# Design review: a minibinder for a bacterial HD domain-containing protein

Target, a bacterial HD domain-containing protein: MKTKQIYEEYMIPKNLQEHMLRVAALAEVLLENWTKGNIDKSEIIKACLFHDIAKPITFDPVKQLQYGMSYKDIERLKQLQERLKTKYGIVEHDVSVAICKEIGLSEAAVNIVSLSEWANIPRLLEENNLNSLVEIYCDMRIGPKGILSLKARLLDLERRVPSKNHEIYFSNGNLLEEKIKNNVQIDVNSITDQQINSSFQDLLDFIF

Starting binder, 80 residues: MKIEDFLKLSVDEQKKAVVIYLDGGVSNEDERKIFAAVQGFYPLEDDGISLLASVIRKEILNMDEEEFNQKIEKLRKELQ

Folding the sequences together gives this model.
Amino acid sequence: MKTKQIYEEYMIPKNLQEHMLRVAALAEVLLENWTKGNIDKSEIIKACLFHDIAKPITFDPVKQLQYGMSYKDIERLKQLQERLKTKYGIVEHDVSVAICKEIGLSEAAVNIVSLSEWANIPRLLEENNLNSLVEIYCDMRIGPKGILSLKARLLDLERRVPSKNHEIYFSNGNLLEEKIKNNVQIDVNSITDQQINSSFQDLLDFIF
Amino acid sequence: MKIEDFLKLSVDEQKKAVVIYLDGGVSNEDERKIFAAVQGFYPLEDDGISLLASVIRKEILNMDEEEFNQKIEKLRKELQ
Repeated sequence: MKTKQIYEEYMIPKNLQEHMLRVAALAEVLLENWTKGNIDKSEIIKACLFHDIAKPITFDPVKQLQYGMSYKDIERLKQLQERLKTKYGIVEHDVSVAICKEIGLSEAAVNIVSLSEWANIPRLLEENNLNSLVEIYCDMRIGPKGILSLKARLLDLERRVPSKNHEIYFSNGNLLEEKIKNNVQIDVNSITDQQINSSFQDLLDFIF
Repeated sequence: MKIEDFLKLSVDEQKKAVVIYLDGGVSNEDERKIFAAVQGFYPLEDDGISLLASVIRKEILNMDEEEFNQKIEKLRKELQ
């Protein structure tokens, strides 16, 4: 089954498809320049492609009509939401993990998605879990309009997400980025949207 | 849930309800108002915030009870 078919089956809107494709494409660039031992390149890419696959369970169907979704597709969305919530529960992250198992991702890729939370960075650093750290780093580096430096991304989120723990966000981010920099031969801040976007069609056509 | 029913819950149950809205979205205007009262502006147009959900969840659950009650007080005024 192609990535494109999976995105269509789970009703992933274009902007979210592009986000996950950019995250996977950034991971490809880092992994092509990876200098250290064993890292599970294919499983990281798969995790990146599907890490937010359950996002549609959080959609308000009435608002999707305002965004131009057809009445037929709104009914399909409601049915999908009911099926997924009844089967897997209401927590988007847990449902994303469950969908990754359902579509046949390996236990390794599913585990990367499962651990894909900013709060896990200290644990993942202690465990030296490079696979999950790469996925989290790439996810944070990709904003709504494309790649940003980690600092720019965190500052943007600080402005938009009320929190009393911004220092922890930045501390985790700095440690994560230093870990990534120590494992790659490129300047992570030199990677461009053009490099990332060149991979989209191949990633979309990828067969799982 | 309706705001009236939410306000009858204990603080711990109220926090859990807000976390449910964070994790699974809101289904109606009352739920949106409840979430906004606790989290302030949540940029719903930016679907890329899922990565921070675990941090936000911890902040809600660990919020000082007096601070949490102050945020909820805005909802009580809205009912009156």

All structures and binding outcomes here are computed predictions, and none has been checked by experiment.

## The Val91 loop and the Ser163 edge

The first variant carried Asp23Tyr/Phe41Ile. Asp23, in the binder's helix 2, rested on target Val91 and shared a backbone hydrogen bond with Glu92, while the binder's loop residue Phe41 only grazed target Arg160 and Pro162. The predicted binding verdict was unfavorable, and the pair was dropped. No reliable pose emerged, so neither mutation could be singled out.

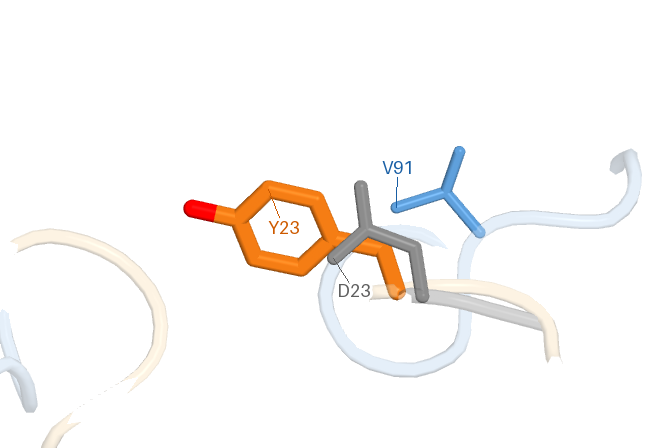
Asp23Tyr beside target Val91, with the old side chain gray, the new one orange and target residues blue, as in all close-ups. Dashes in these pictures mark polar contacts in a single prediction; the text follows the consensus of the predictions, so the two can differ.

Glu59Leu changed a residue in the binder's helix 4 that hydrogen-bonded to target Ser163, Asn165 and Tyr169. The predicted effect on affinity was strongly detrimental, and Glu59 stayed. The model could not place this variant with confidence. A leucine side chain cannot accept hydrogen bonds, which probably left this polar patch without a partner.

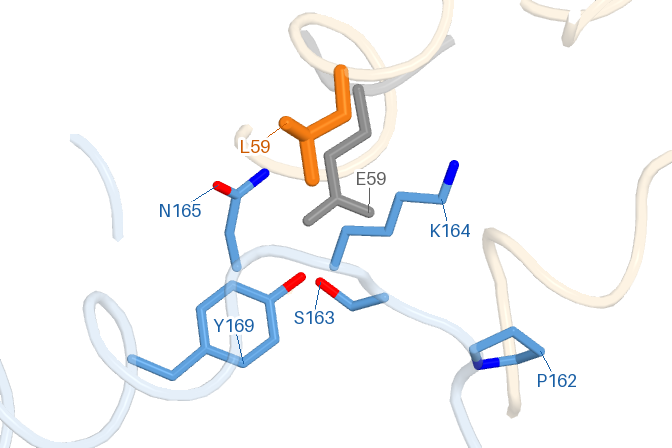
Glu59Leu, laid onto the earlier design's pose, near target Ser163, Asn165 and Tyr169.

Ile20Met altered a helix 2 residue lying against target Ile90. Set against the best design so far, still the starting binder, it was indistinguishable in predicted binding and was not kept. Methionine made the same contact, suggesting that either hydrophobic side chain could serve.

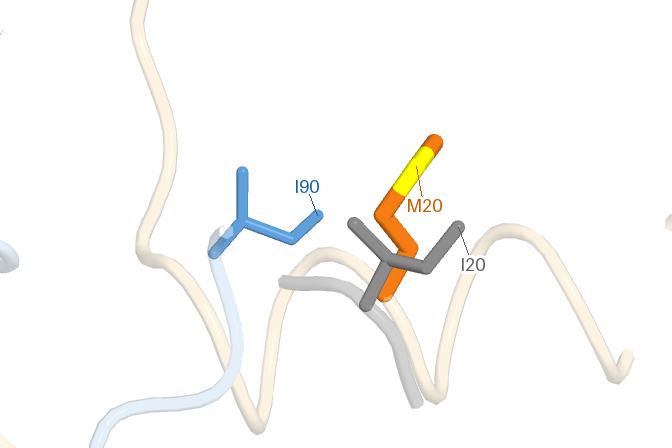
Ile20Met next to target Ile90.

## The Trp118 surface and its surroundings

Leu52Ala shortened a helix 4 side chain that packed against target Trp118 and Leu157. The modelled complex was likely no tighter or looser, and leucine was retained. Alanine touched only Leu157. Binder Leu51 lost its backbone hydrogen bond to Trp118, while binder Ser54 gained a bond to the Ala119 backbone, perhaps in compensation.

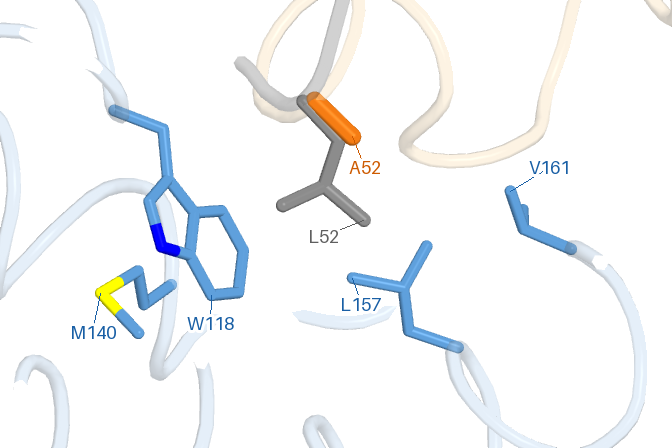
Leu52Ala among target Trp118, Met140, Leu157 and Val161.

Asp23Glu lengthened the binder acid that met target Val91 and the Glu92 backbone. Predicted binding was enhanced, and this became the best design so far. Glu23 kept the same contacts, but elsewhere binder Asp47 gained a hydrogen bond to target His19 and a salt bridge with Arg153. The Ser54 bond to Ala119 again appeared as the Leu51 backbone bond to Trp118 disappeared. A small change in seating may have helped, since the local contacts did not explain the gain.

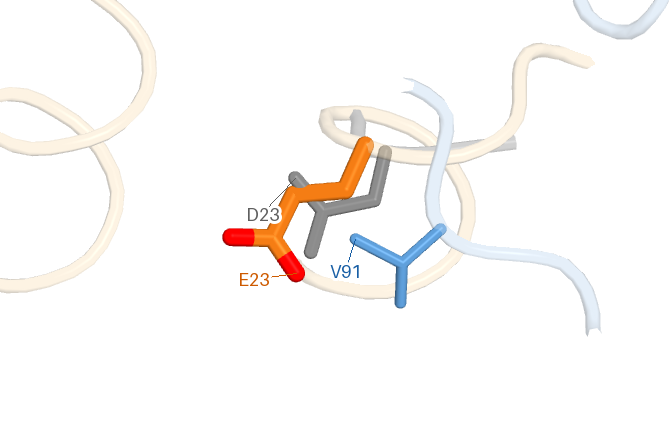
Asp23Glu beside target Val91.

Ser54Gly removed a helix 4 side chain that lay on target Glu117 and hydrogen-bonded to the Ala119 backbone. Placed in the best design so far, it left predicted binding where it was and was not adopted. Glycine bonded to Glu117 through its backbone, binder Leu51 regained its bond to Trp118, and binder Asp46 paired with Arg153. These gains may have offset the packing lost by binder Leu52 and Val55.

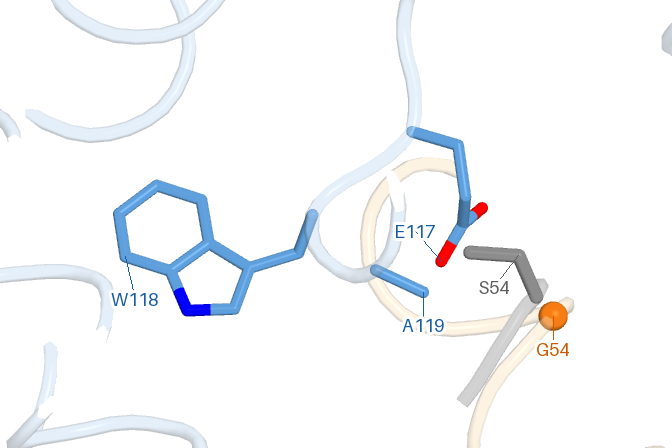
Ser54Gly near target Glu117, Trp118 and Ala119.

Gln39Arg/Ala53Arg came next. Gln39, in the binder's helix 3, brushed target Pro162, and Ala53, in helix 4, had no stable partner. The computed verdict on binding was favorable, and both mutations were carried forward. Arg39 hydrogen-bonded to the Pro162 backbone. Arg53 formed a salt bridge with target Glu117, hydrogen-bonded to His93 and the Ser116 backbone, and packed against His93 and Glu117. Long, positive side chains apparently reached polar groups that the old ones had left unused, although neither arginine was tested alone.

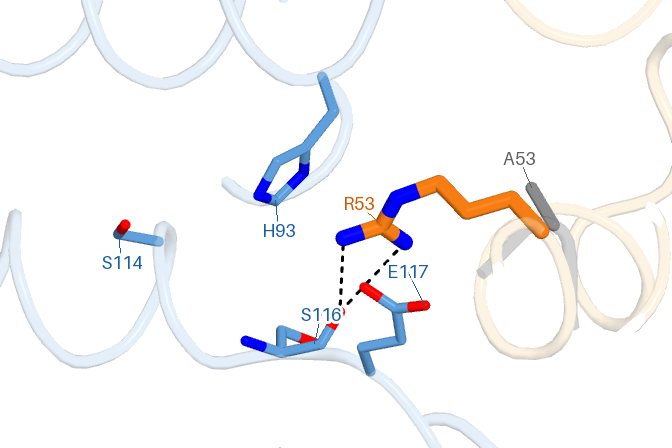
Ala53Arg among target His93, Ser114, Ser116 and Glu117.

## The Thr58, His19 and Tyr169 contacts

In Gly24Glu/Asp47Val, the binder's helix 2 glycine had lightly touched target Ile57, Thr58 and Ile90, and its helix 4 aspartate had packed on and hydrogen-bonded to His19. The expected effect on affinity was severely detrimental, and the pair was discarded. There was no dependable pose to inspect. Crowding at position 24 and the loss of a polar group at 47 were both plausible causes.

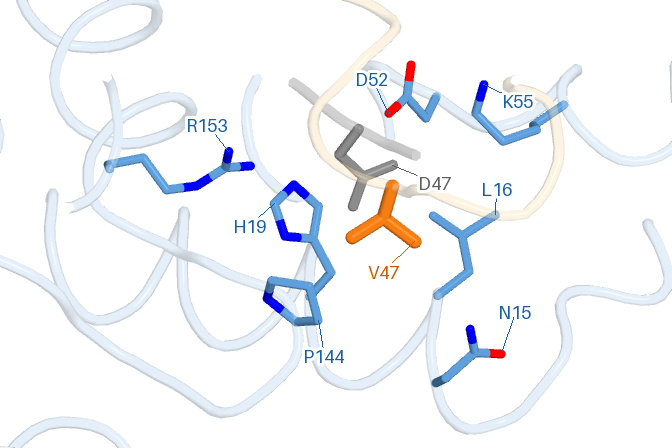
Asp47Val near target His19, Asp52, Lys55 and Arg153.

Val55Asp put a charge on a helix 4 position that packed against target Tyr169. Compared with the best design so far, its predicted binding was far superior, and it took over that role. Asp55 still lay on Tyr169, binder Leu51 gained packing on Trp118, and binder Ile56 lost contact with Val161. Aspartate may have suited the polar surroundings near target Asn165, but no new hydrogen bond or salt bridge accounted for so large a gain.

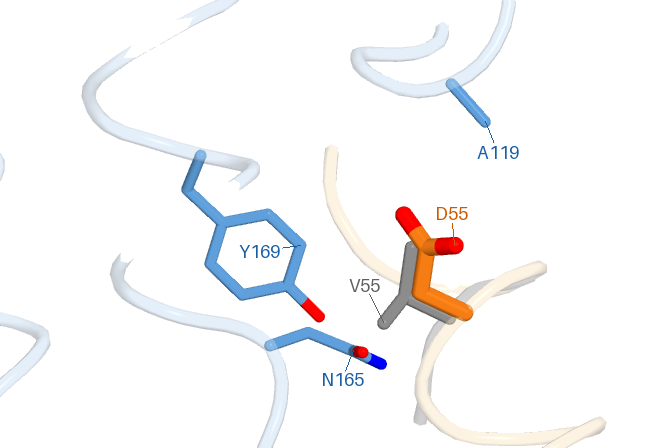
Val55Asp near target Ala119, Asn165 and Tyr169.

Gly24Pro changed, on its own, the binder glycine that skimmed target Ile57, Thr58 and Ile90. The complex was predicted to be much looser, so glycine stayed. Proline made only glancing contact with Thr58 and Glu92, and binder Glu23 lost both its Val91 packing and its backbone bond to Glu92. The rigid ring probably distorted or displaced this part of helix 2. Along with the Gly24Glu pair, this suggested little tolerance for anything larger than glycine.

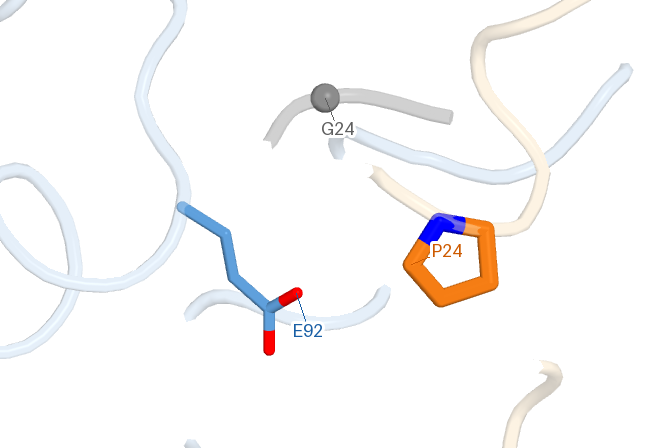
Gly24Pro near target Glu92, with the old binder laid onto the new pose.

## The Arg153 patch and neighboring sites

Asp46Arg/Leu52Met combined a charge reversal with a hydrophobic swap. The binder's loop residue Asp46 formed salt bridges with target Arg153 and Arg160 while sitting close to the like-charged Asp156, and Leu52 lay on Trp118 and Tyr169. Modelled binding was essentially unaffected, and neither mutation was kept. Arg46 paired with target Glu92 but approached Lys55, and Met52 added contact with Leu157. Position 46 seemed to exchange one mix of attraction and repulsion for another.

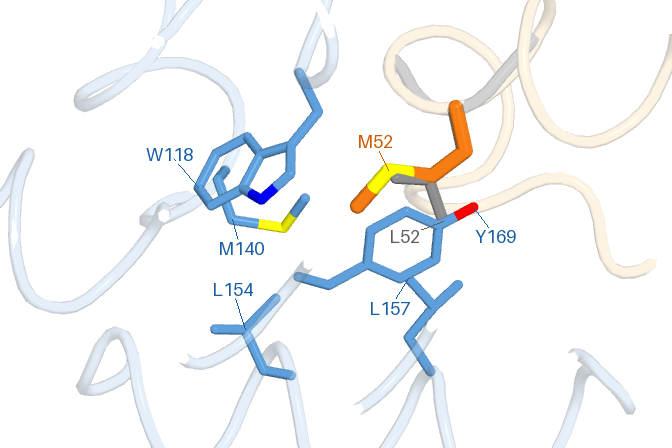
Leu52Met among target Trp118, Met140, Leu154, Leu157 and Tyr169.

Asp47His replaced the binder acid that hydrogen-bonded to target His19 and formed a salt bridge with Arg153. It did not appreciably shift predicted binding, and Asp47 remained. Histidine kept only the packing on His19, so the aspartate's polar bonds appeared dispensable. Removing a negative charge near target Asp52 and Asp139 may have offset their loss.

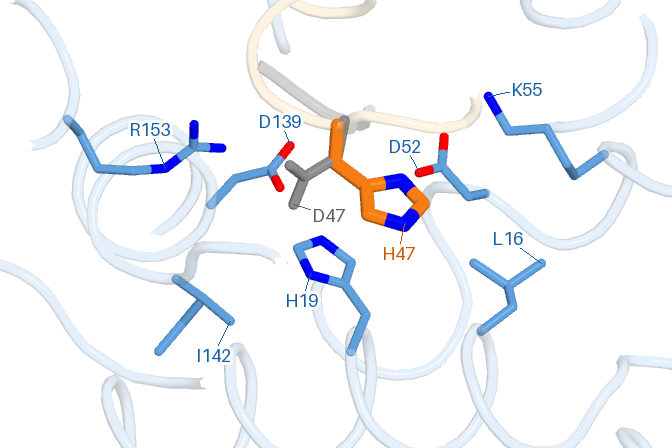
Asp47His near target His19, Asp52, Asp139 and Arg153.

Asp55Val/Glu59Tyr removed two acids from the binder's helix 4, one resting on target Tyr169 and the other hydrogen-bonded to Ser163 and Asn165. The predicted verdict was strongly unfavorable, and both acids stayed. Val55 still touched Tyr169, while Tyr59 packed on Pro162 and Ser163 without the glutamate's hydrogen bonds. Binder Arg39 also lost its bond to Pro162. Since valine at 55 and leucine at 59 had each fared poorly, both mutations may have contributed.

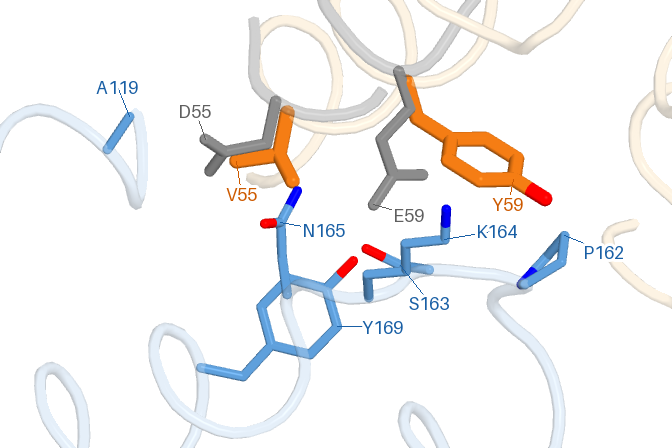
Asp55Val/Glu59Tyr near target Ala119, Pro162, Ser163, Asn165 and Tyr169.

Glu45Gln/Leu52Ile altered a binder loop residue lying on target Phe59 and the leucine against Trp118 and Tyr169. No effect on affinity was predicted, and the pair was set aside. Gln45 had no lasting contact, and Ile52 added Leu157 to its partners. Binder Arg53 lost its contacts with Ser116 and Glu117 without an evident net cost, a caution against crediting the earlier arginine gain to that salt bridge alone.

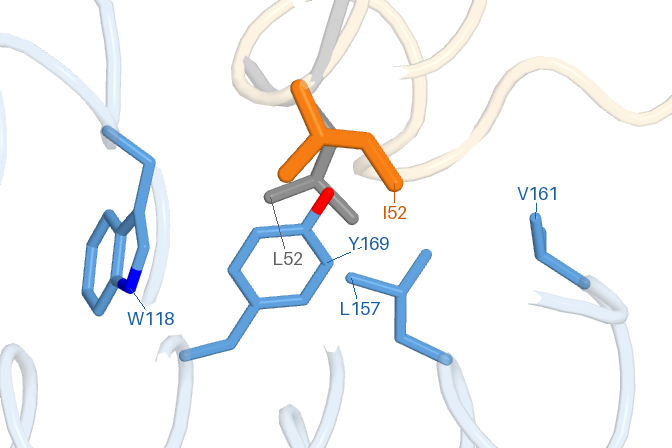
Leu52Ile among target Trp118, Leu157, Val161 and Tyr169.

## The Asp60 site and the Arg160 to Asn165 stretch

Arg32Lys/Phe41Val involved a helix 3 arginine that packed on target Asp60 and Lys63, forming a salt bridge with the former, and the binder phenylalanine that now rested on Val161. Against the best design so far, its computed binding was inferior, and it was not kept. Lys32 lost the salt bridge but stayed near the like-charged Lys63, and Val41 only grazed Arg160, Val161 and Pro162. Either uncompensated repulsion or reduced packing could have been responsible.

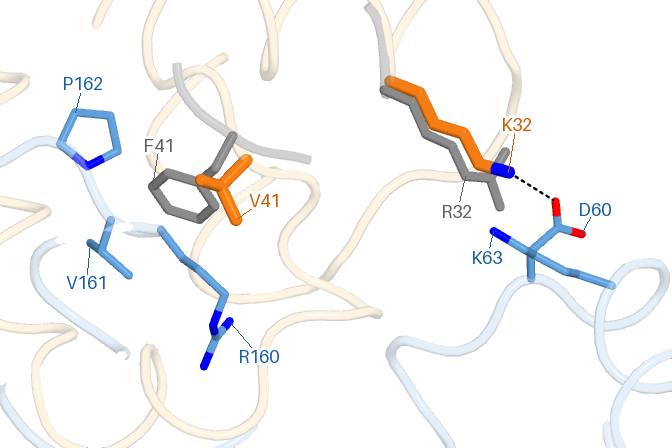
Arg32Lys/Phe41Val with target Asp60, Lys63, Arg160, Val161 and Pro162.

Arg32Ala/Asp46His removed the binder charges that paired with target Asp60 and with Arg153 and Arg160, respectively. The predicted complex was about as tight as before, and the pair was not adopted. Ala32 made no stable contact, His46 hydrogen-bonded to target Asn15, and binder Glu67 lost its salt bridge with Lys164. These salt bridges therefore looked expendable. That pointed to Phe41Val or the lysine's repulsion in the preceding variant, without proving either.

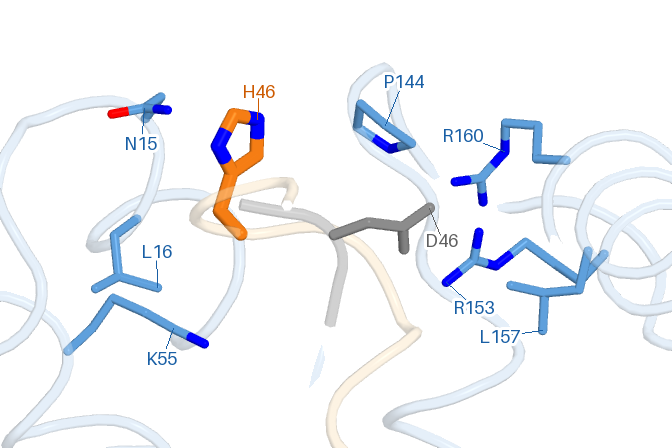
Asp46His near target Asn15, Lys55, Arg153 and Arg160.

Glu59Leu was tried again in the current background, where the binder glutamate hydrogen-bonded to target Ser163 and Asn165. Predicted binding was greatly diminished, and the mutation was dropped. Once more no trustworthy pose was found, suggesting that the mutations adopted in between had not relieved the dependence on Glu59.

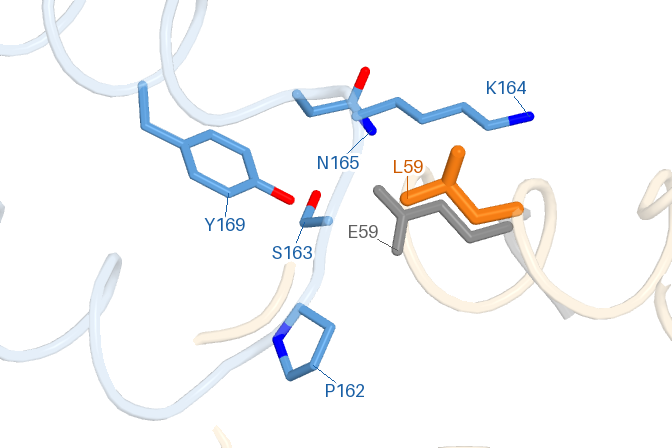
Glu59Leu, laid onto the earlier design's pose, near target Ser163, Lys164 and Asn165.

Glu59Arg reversed the charge of the same binder residue, the partner of target Ser163 and Asn165. It shifted predicted binding sharply for the worse and was not kept. Arg59 made only faint contact with Pro162, Ser163 and Lys164, while binder Arg39, Phe41 and Glu67 lost their holds on Pro162, Val161 and Lys164, respectively. Like leucine and tyrosine, arginine apparently could not reproduce the carboxylate's hydrogen bonds, and nearby Lys164 may also have repelled it.

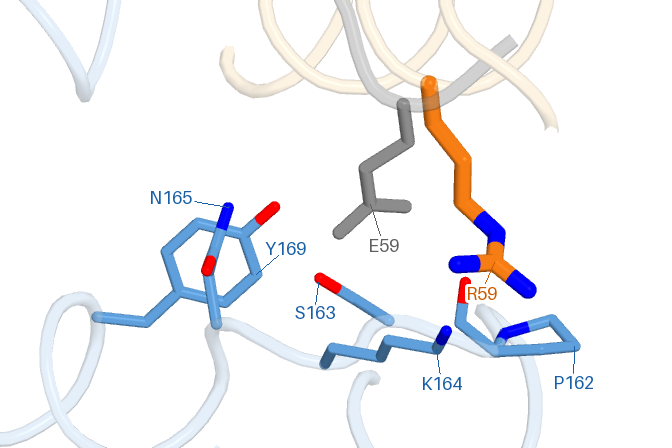
Glu59Arg near target Pro162, Ser163, Lys164 and Asn165.

## The design and what the target favors

The best design overall carried Asp23Glu/Gln39Arg/Ala53Arg/Val55Asp. It had a confidently modelled interface and was predicted to bind far better than the starting binder.

Final sequence: MKIEDFLKLSVDEQKKAVVIYLEGGVSNEDERKIFAAVRGFYPLEDDGISLLRSDIRKEILNMDEEEFNQKIEKLRKELQ

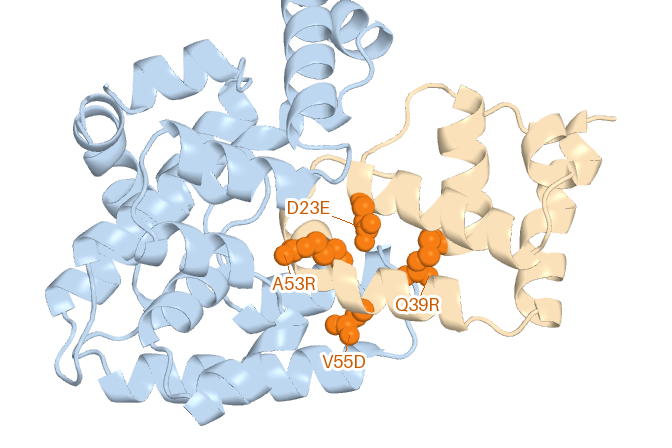
The whole final complex, with the target pale blue, the binder pale orange and side chains that differ from the start as orange spheres.

The predictions favored an interface built around the binder's helix 4, with glutamate at 59 hydrogen-bonding to target Ser163 and Asn165 and aspartate at 55 beside Tyr169. Binder Leu51 lay against Trp118, Asp139 and Met140, and Ile49 against Val161, though neither was varied. Arginines at 39 and 53 were favored as a pair, reaching the target's Pro162 backbone and its His93 and Glu117 site. In helix 2, glutamate at 23 and glycine at 24 supported the contact with target Val91 and Glu92.

Binder positions 20, 32, 46, 47, 52 and 54 each accepted at least one substitution with little predicted change, some only as part of a pair. Position 52 took alanine, methionine and isoleucine. The predictions argued against leucine, arginine and probably tyrosine at 59, a return to valine at 55, and proline or possibly any larger residue at 24. They also favored keeping an aromatic ring at 41, although both losses involving that position included a second mutation.